Target, a DUF7344 domain-containing protein from Haloferax mediterranei: MRKAMELLNRLRDHLEQEREETASTPISTDDAYAVLANERRRRIIEYLVTNDTGDPIEVRAIVAHLVELGEDRNAAYASALQSHCPKLAESQLVEYDGRSKAVLVLPSLHRLYDAHDAFTGELG

Starting design, a 67-residue minibinder: MEDLFAGLSPKERAELAIELAYIVEDEVNREDSLSPGEKYRLEFDARVYFGRLHRRYEREYERERAA

In silico complex, binder last:
Amino acid sequence: MRKAMELLNRLRDHLEQEREETASTPISTDDAYAVLANERRRRIIEYLVTNDTGDPIEVRAIVAHLVELGEDRNAAYASALQSHCPKLAESQLVEYDGRSKAVLVLPSLHRLYDAHDAFTGELG
Amino acid sequence: MEDLFAGLSPKERAELAIELAYIVEDEVNREDSLSPGEKYRLEFDARVYFGRLHRRYEREYERERAA
Repeated sequence: MRKAMELLNRLRDHLEQEREETASTPISTDDAYAVLANERRRRIIEYLVTNDTGDPIEVRAIVAHLVELGEDRNAAYASALQSHCPKLAESQLVEYDGRSKAVLVLPSLHRLYDAHDAFTGELG
Repeated sequence: MEDLFAGLSPKERAELAIELAYIVEDEVNREDSLSPGEKYRLEFDARVYFGRLHRRYEREYERERAA
């Protein structure tokens, strides 16, 4: 009991520190372009940033949004679980739990989206 | 947190990472002072963190077998 509570407390402290460190880590230019090179992934990123409350967002909510945009539910769901969410996590833009199928938005994702929006705005 | 794995082989570390995730989830579920939302968030955090460690130690185990 006391050992398990101690473990829980250590985990909370460690994760808070790790998230703070990740929040300050820059994304490489190559990673940024690779992440932004896919239309479905850009739609996922926009949804996540727009709906970020600090709590994990379920993949099914992401997929429901993609279906509202006209995408096939099964294809959107499979690619989100198997490709897009893992790729965002690999680039430290989100934390992704494949068991609960949920995504936690990290501050770096907001920075990436803001840079993308600014970039496209300068083109116009 | 890496001190929890001191002295263990990569295979043992991979197994412990899985066990620790379950231990944390069990303790979270028993903690009456946590709201359902807080429990969900802590379980999410534990699965992400220990899942990452498990994958790292599995890769180390595979490297040892290949050598």

The site combines a target helix, which presents L7, L8, L11 and L15 among charged residues, with strands and loops bearing P56, E95, D97, R99 and L104. The binder's N-terminal loop and first helix lie mainly against the leucines, while its second helix spans both surfaces. All structures and effects on binding here are computational predictions, not measurements.

Binding by the G51Q+R56E variant is predicted to surpass that of the starting design. Both positions are on the binder's second helix, and neither had a steady target contact. Q51 now grazes target D97 and R99, E56 still makes no lasting contact, and binder R41 gains a salt bridge to target D55. Replacing glycine may also steady the helix, but the credit cannot be divided. Both substitutions are kept.

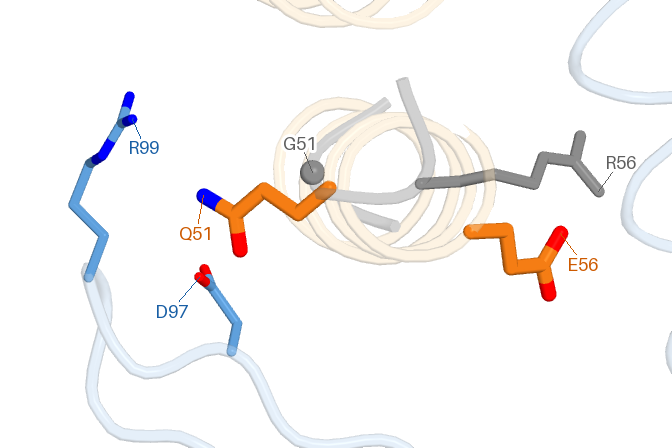
G51Q+R56E beside target D97 and R99, with old side chains gray, new ones orange and target residues blue. Each close-up shows one of several predicted models, with close polar atoms joined by dashes; some don't hold up in repeat predictions, and the text doesn't count them.

My read on V24Y+E31Q is a probable loss in affinity against the best design so far. On the first helix, Y24 adds target L7 to valine's contacts with L8 and L11, while Q31 in the following loop still meets target M5. However, binder M1 and F50 both lose target L11, so the larger ring may be displacing its neighbors. The pair is dropped.

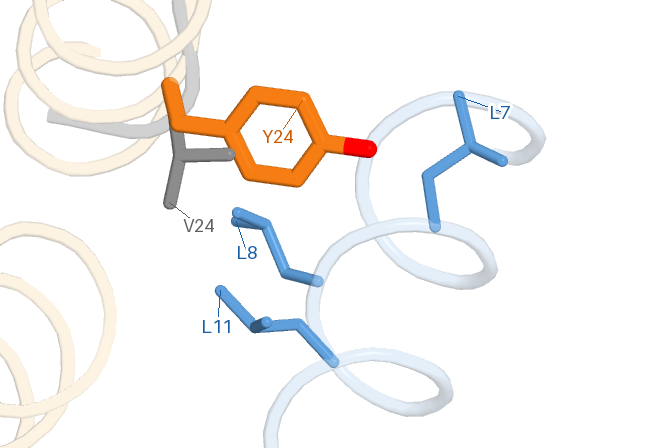
V24Y with target L7, L8 and L11.

L4F is expected to make the design bind worse. In the N-terminal loop, leucine only brushes target L7 and R10, whereas phenylalanine settles against L7. Binder M1 shifts from target L11 to L7, apparently a poor trade, and L4 stays.

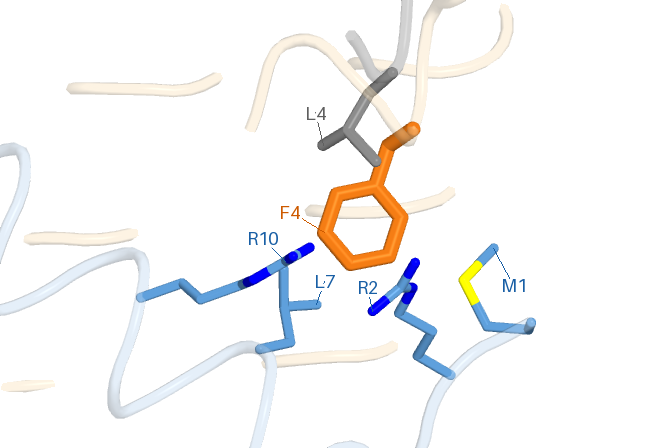
L4F with target M1, R2, L7 and R10.

For D3P+D45Y, computed affinity falls far below that of the best design so far. Binder D3 in the N-terminal loop paired with target R10, and D45 on the second helix paired with target R19 while touching L15. Neither replacement can form a salt bridge, and tyrosine adds considerable bulk. The variant cannot be placed reliably on the target, so its contacts are unknown, and it is discarded.

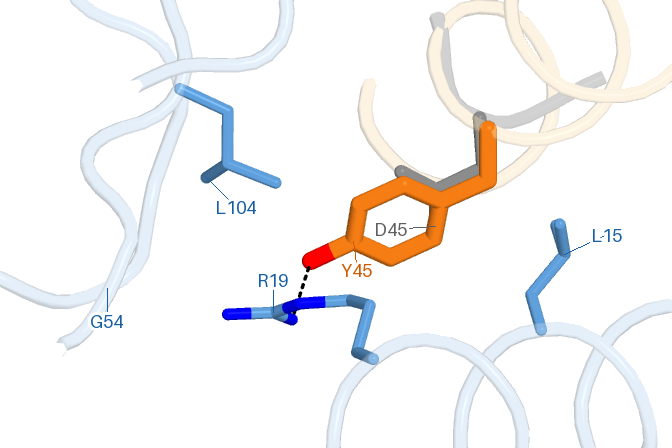
D45Y with target L15, R19, G54 and L104.

Relative to the best design so far, F50G seems in the model to disfavor complex formation. Binder F50 rests on target L11. Glycine removes that nonpolar cover and may loosen the second helix, though no dependable binding geometry emerges to confirm this. F50 remains.

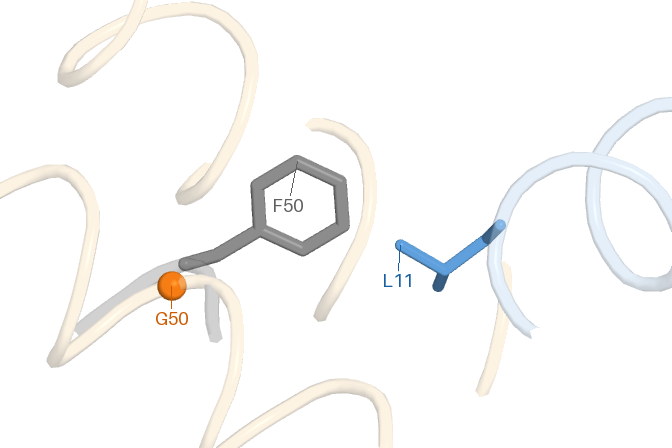
F50G with target L11.

Binding by the V48A variant is predicted to exceed that of the best design so far. Valine on the second helix lay against target E95 and D97, and alanine keeps both while adding Y96. Binder Y22 also reaches target R99, although the R41 bridge to target D55 lapses. A smaller side chain plausibly lets the helix sit closer to the strand. V48A is carried forward.

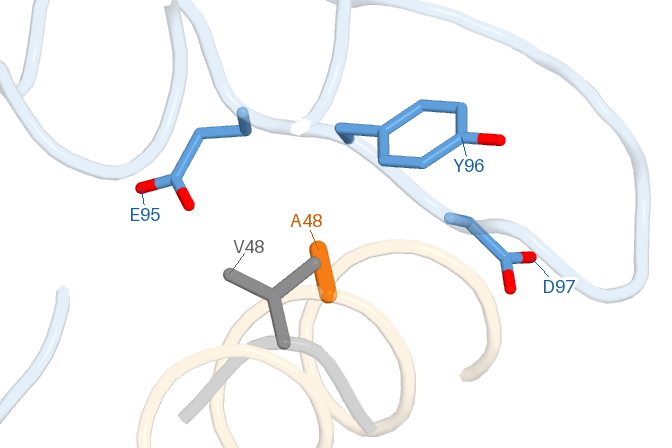
V48A with target E95, Y96 and D97.

I read L42D+F44Y as a probable large loss in affinity. Binder L42 lay against target L8 and R12, and F44 nestled among target P56, E95, D97, A102, V103 and L104. The pair puts a charge beside a leucine and a hydroxyl into a close-fitting site, and either could be costly. The model finds no trustworthy placement, and neither substitution is kept.

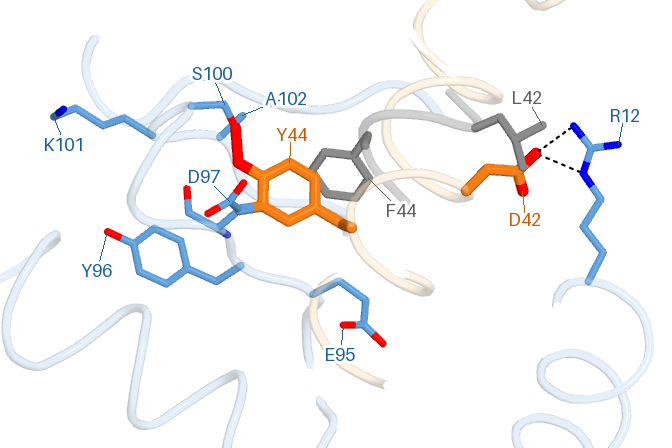
L42D+F44Y with target R12, E95, Y96, D97, S100, K101 and A102.

L42D+A48H is expected to weaken binding. D42 keeps target L8 and forms a salt bridge with R12, but H48 holds only target E95, losing Y96 and D97, and binder R47 loses its bridge to D97. Histidine may push the helix off the strand. The pair is set aside, though its milder penalty suggests that L42D alone does not explain the previous candidate's result.

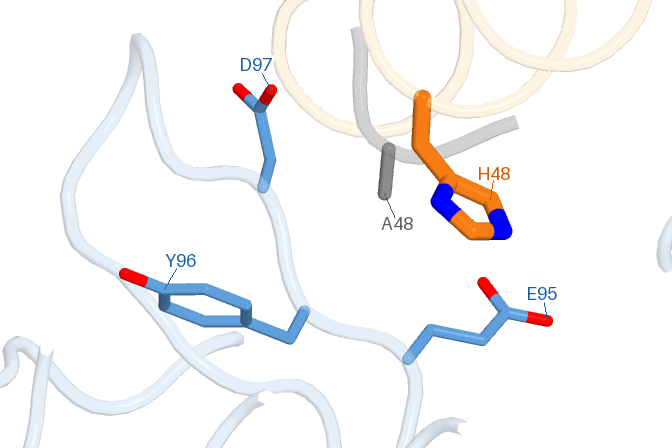
A48H with target E95, Y96 and D97.

With A46I, computed affinity roughly matches that of the best design so far. Isoleucine on the second helix makes firm contact with target L11, which alanine only skims. Meanwhile binder D45 loses target L15 and A48 loses target D97, perhaps cancelling the benefit. A46 stays.

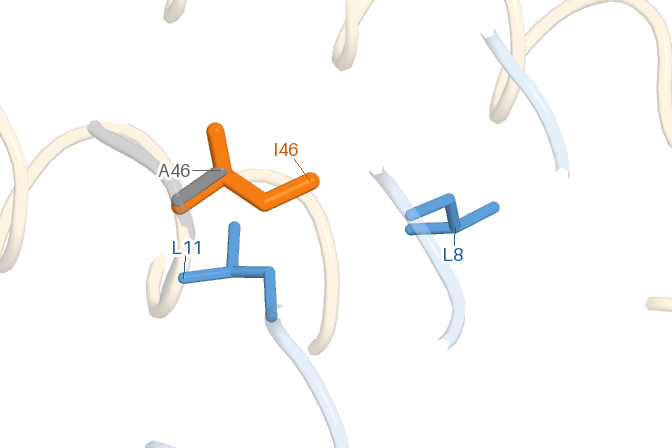
A46I with target L8 and L11.

Compared with the best design so far, R55Y is predicted to disfavor the complex. Arginine, farther along the second helix, leans on target P86, while tyrosine finds no lasting partner. Binder A48 also loses target E95 and Y96, and Q51 swaps its hydrogen bond to target D97 for one to the Y96 backbone. The helix appears less well seated, and R55 is retained.

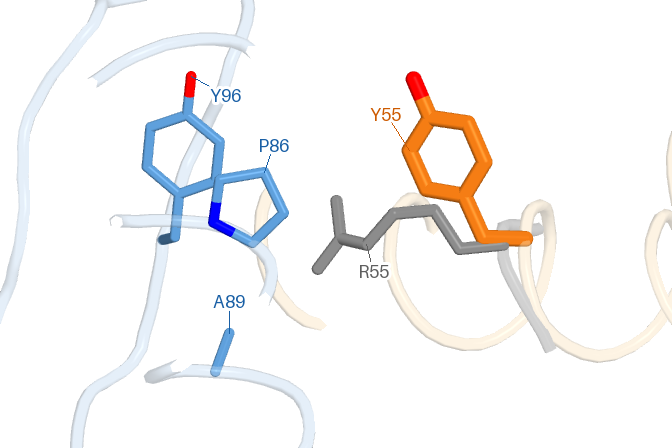
R55Y with target P86, A89 and Y96.

Binding by the Y22Q+E27V variant is predicted to trail the best design so far by a wide margin. Both changes thin the first helix's contacts: Q22 gives up tyrosine's hold on target R99, and V27 keeps target L8 but loses A4 and M5. Binder M1 and D3 also let go of target R10. Which substitution matters more is unresolved, and both are dropped.

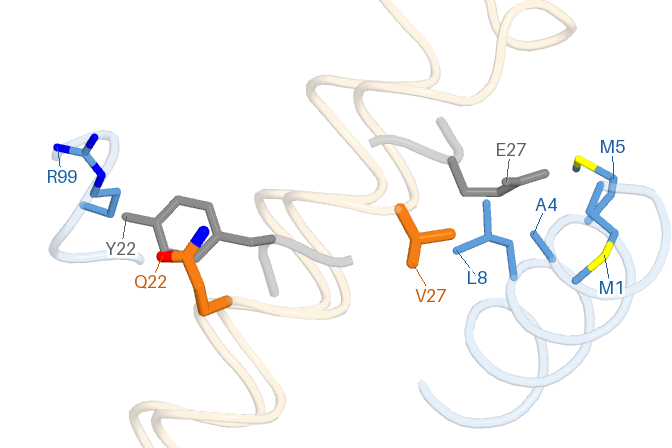
Y22Q+E27V with target M1, A4, M5, L8 and R99.

My read on E27Q is probably no real difference in affinity. Glutamine covers target A4, M5 and L8 just as glutamate does, suggesting that reach matters more than charge in this background. E27 stays.

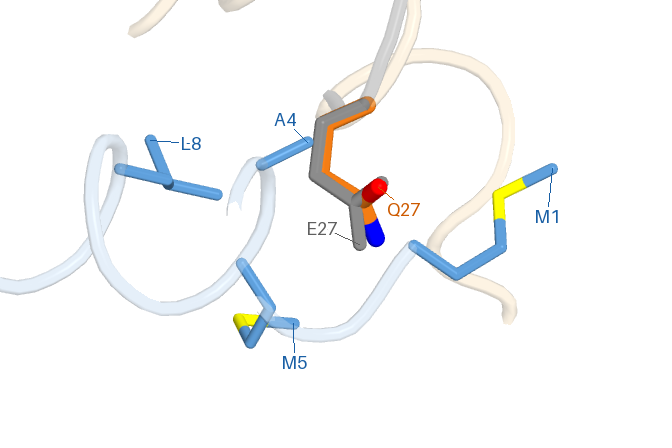
E27Q with target M1, A4, M5 and L8.

M1W is expected to make the design bind much worse. The binder's methionine lies across target R10, L11 and H14, while tryptophan keeps only L11 and H14. The salt bridge from binder D3 to target R10 also breaks, so the rigid ring may unsettle the N-terminal loop. Methionine is kept.

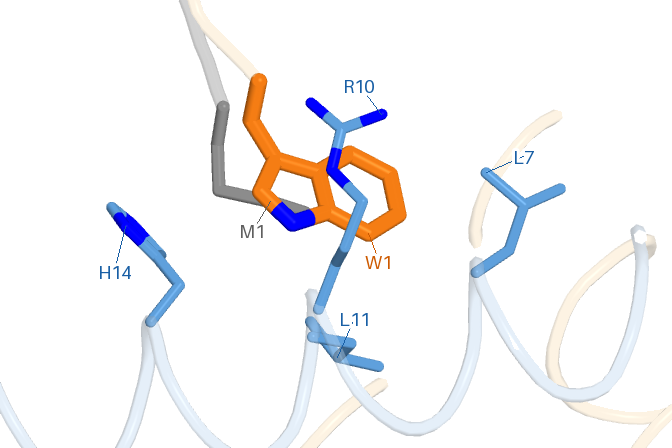
Binder M1W with target L7, R10, L11 and H14.

For D45S, computed affinity rises far above that of the best design so far. Aspartate touched target L15 and formed a salt bridge with R19, but in the starting design it also lay near the like-charged target E95. Serine hydrogen-bonds to both R19 and E95, and binder R41 regains its bridge to target D55. A small, neutral hydroxyl probably suits this spot because it can serve both charges without repelling either. D45S is carried forward.

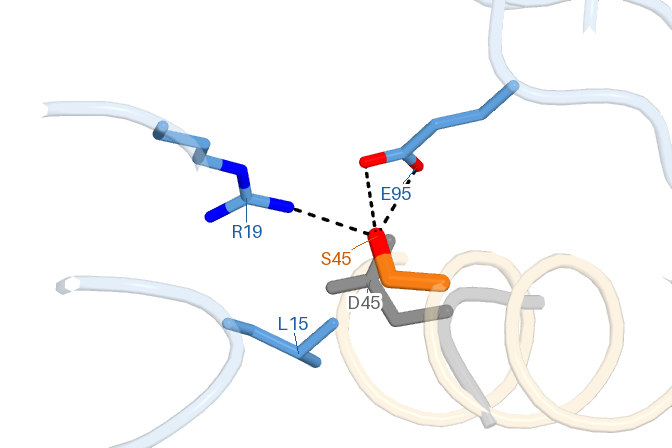
D45S with target L15, R19 and E95.

Against the best design so far, S45H+Q51G seems in the model to strongly disfavor complex formation. H45 touches target L15 and still hydrogen-bonds to E95, but loses R19. G51 forfeits glutamine's hydrogen bonds to target D97 and the G98 backbone. Both remove polar links from the second helix, so neither takes the blame alone, and neither is kept.

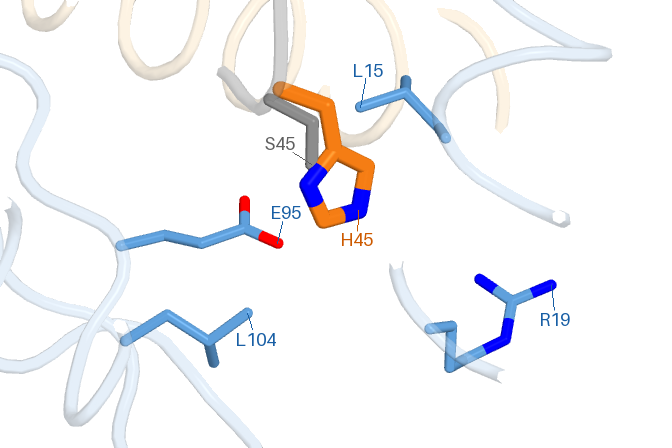
S45H with target L15, R19, E95 and L104.

Binding by the F50Y variant is predicted to fall far short of the best design so far. Tyrosine rests on target L11 just as phenylalanine does, and the only contact lost is between binder Y22 and target R99. The contacts do not explain so large a drop, though burying a hydroxyl could be costly. F50 remains.

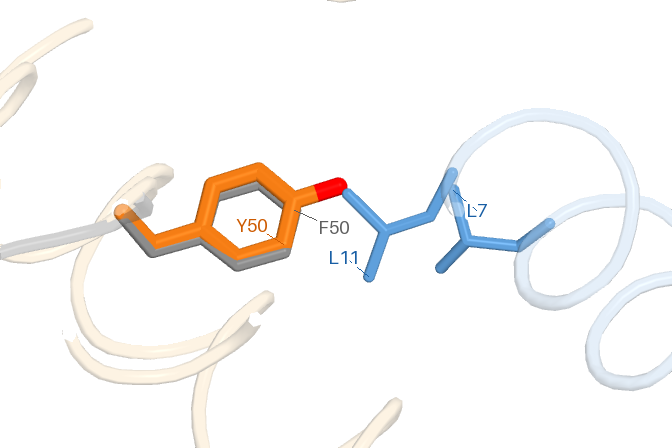
F50Y with target L7 and L11.

I read E27R+R55D as a probable loss in affinity. R27 still covers target A4, M5 and L8, but cannot make the salt bridge that E27 now forms with target R2. D55 on the binder loses target P86, and binder Y49 and Q51 lose their hydrogen bonds to target H14 and D97. Either charge reversal could be responsible, and the pair is dropped.

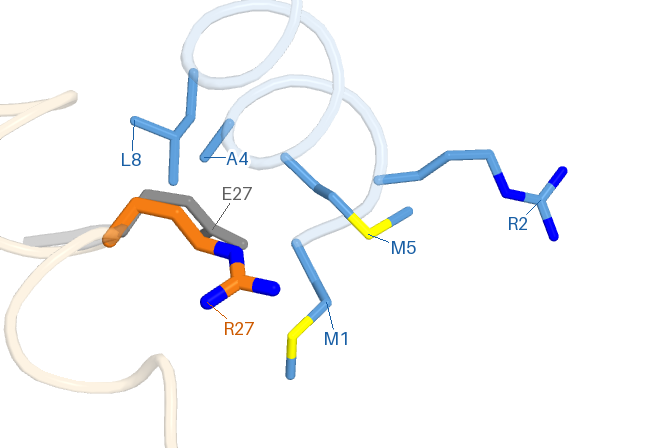
E27R with target M1, R2, A4, M5 and L8.

The best design overall carries D45S+V48A+G51Q+R56E and is predicted, with a confidently modelled interface, to bind far better than the start: MEDLFAGLSPKERAELAIELAYIVEDEVNREDSLSPGEKYRLEFSARAYFQRLHREYEREYERERAA

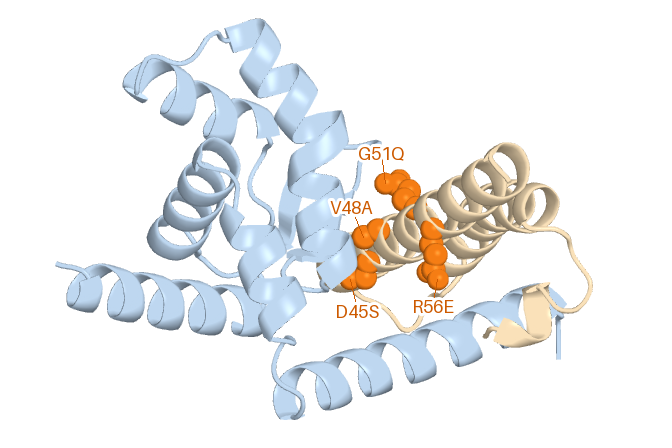
The whole final complex, with the target pale blue, the binder pale orange and side chains that differ from the start as orange spheres.

On the target's leucine-rich helix, the predictions favor nonpolar cover that fits without crowding: binder M1, V24 and F50 around target L11, and L42 against target L8. Position 50 prefers phenylalanine to both glycine and tyrosine. Aromatic replacements at 1 and 4 are disfavored, as is the pair containing Y24, and extra bulk at 46 gains nothing. Position 27 appears to need a long side chain, with glutamate and glutamine comparable where tested alone.

Toward the strands, the predictions favor small residues at the closest approach: serine at binder 45, between target R19 and E95, and alanine at 48, against target E95 and Y96. Around them, the favored design has F44 in the pocket by target P56 and L104, Q51 hydrogen-bonding to target D97 and G98, and R55 on target P86, though the evidence for F44 and Q51 comes from paired substitutions. Salt bridges from binder D3, E25, R41, R47 and R52 to target R10, R99, D55, D97 and E18, respectively, surround this core. Avoid large side chains at 45 and 48, an acid at 45, and added bulk that wins one contact by dislodging its neighbors.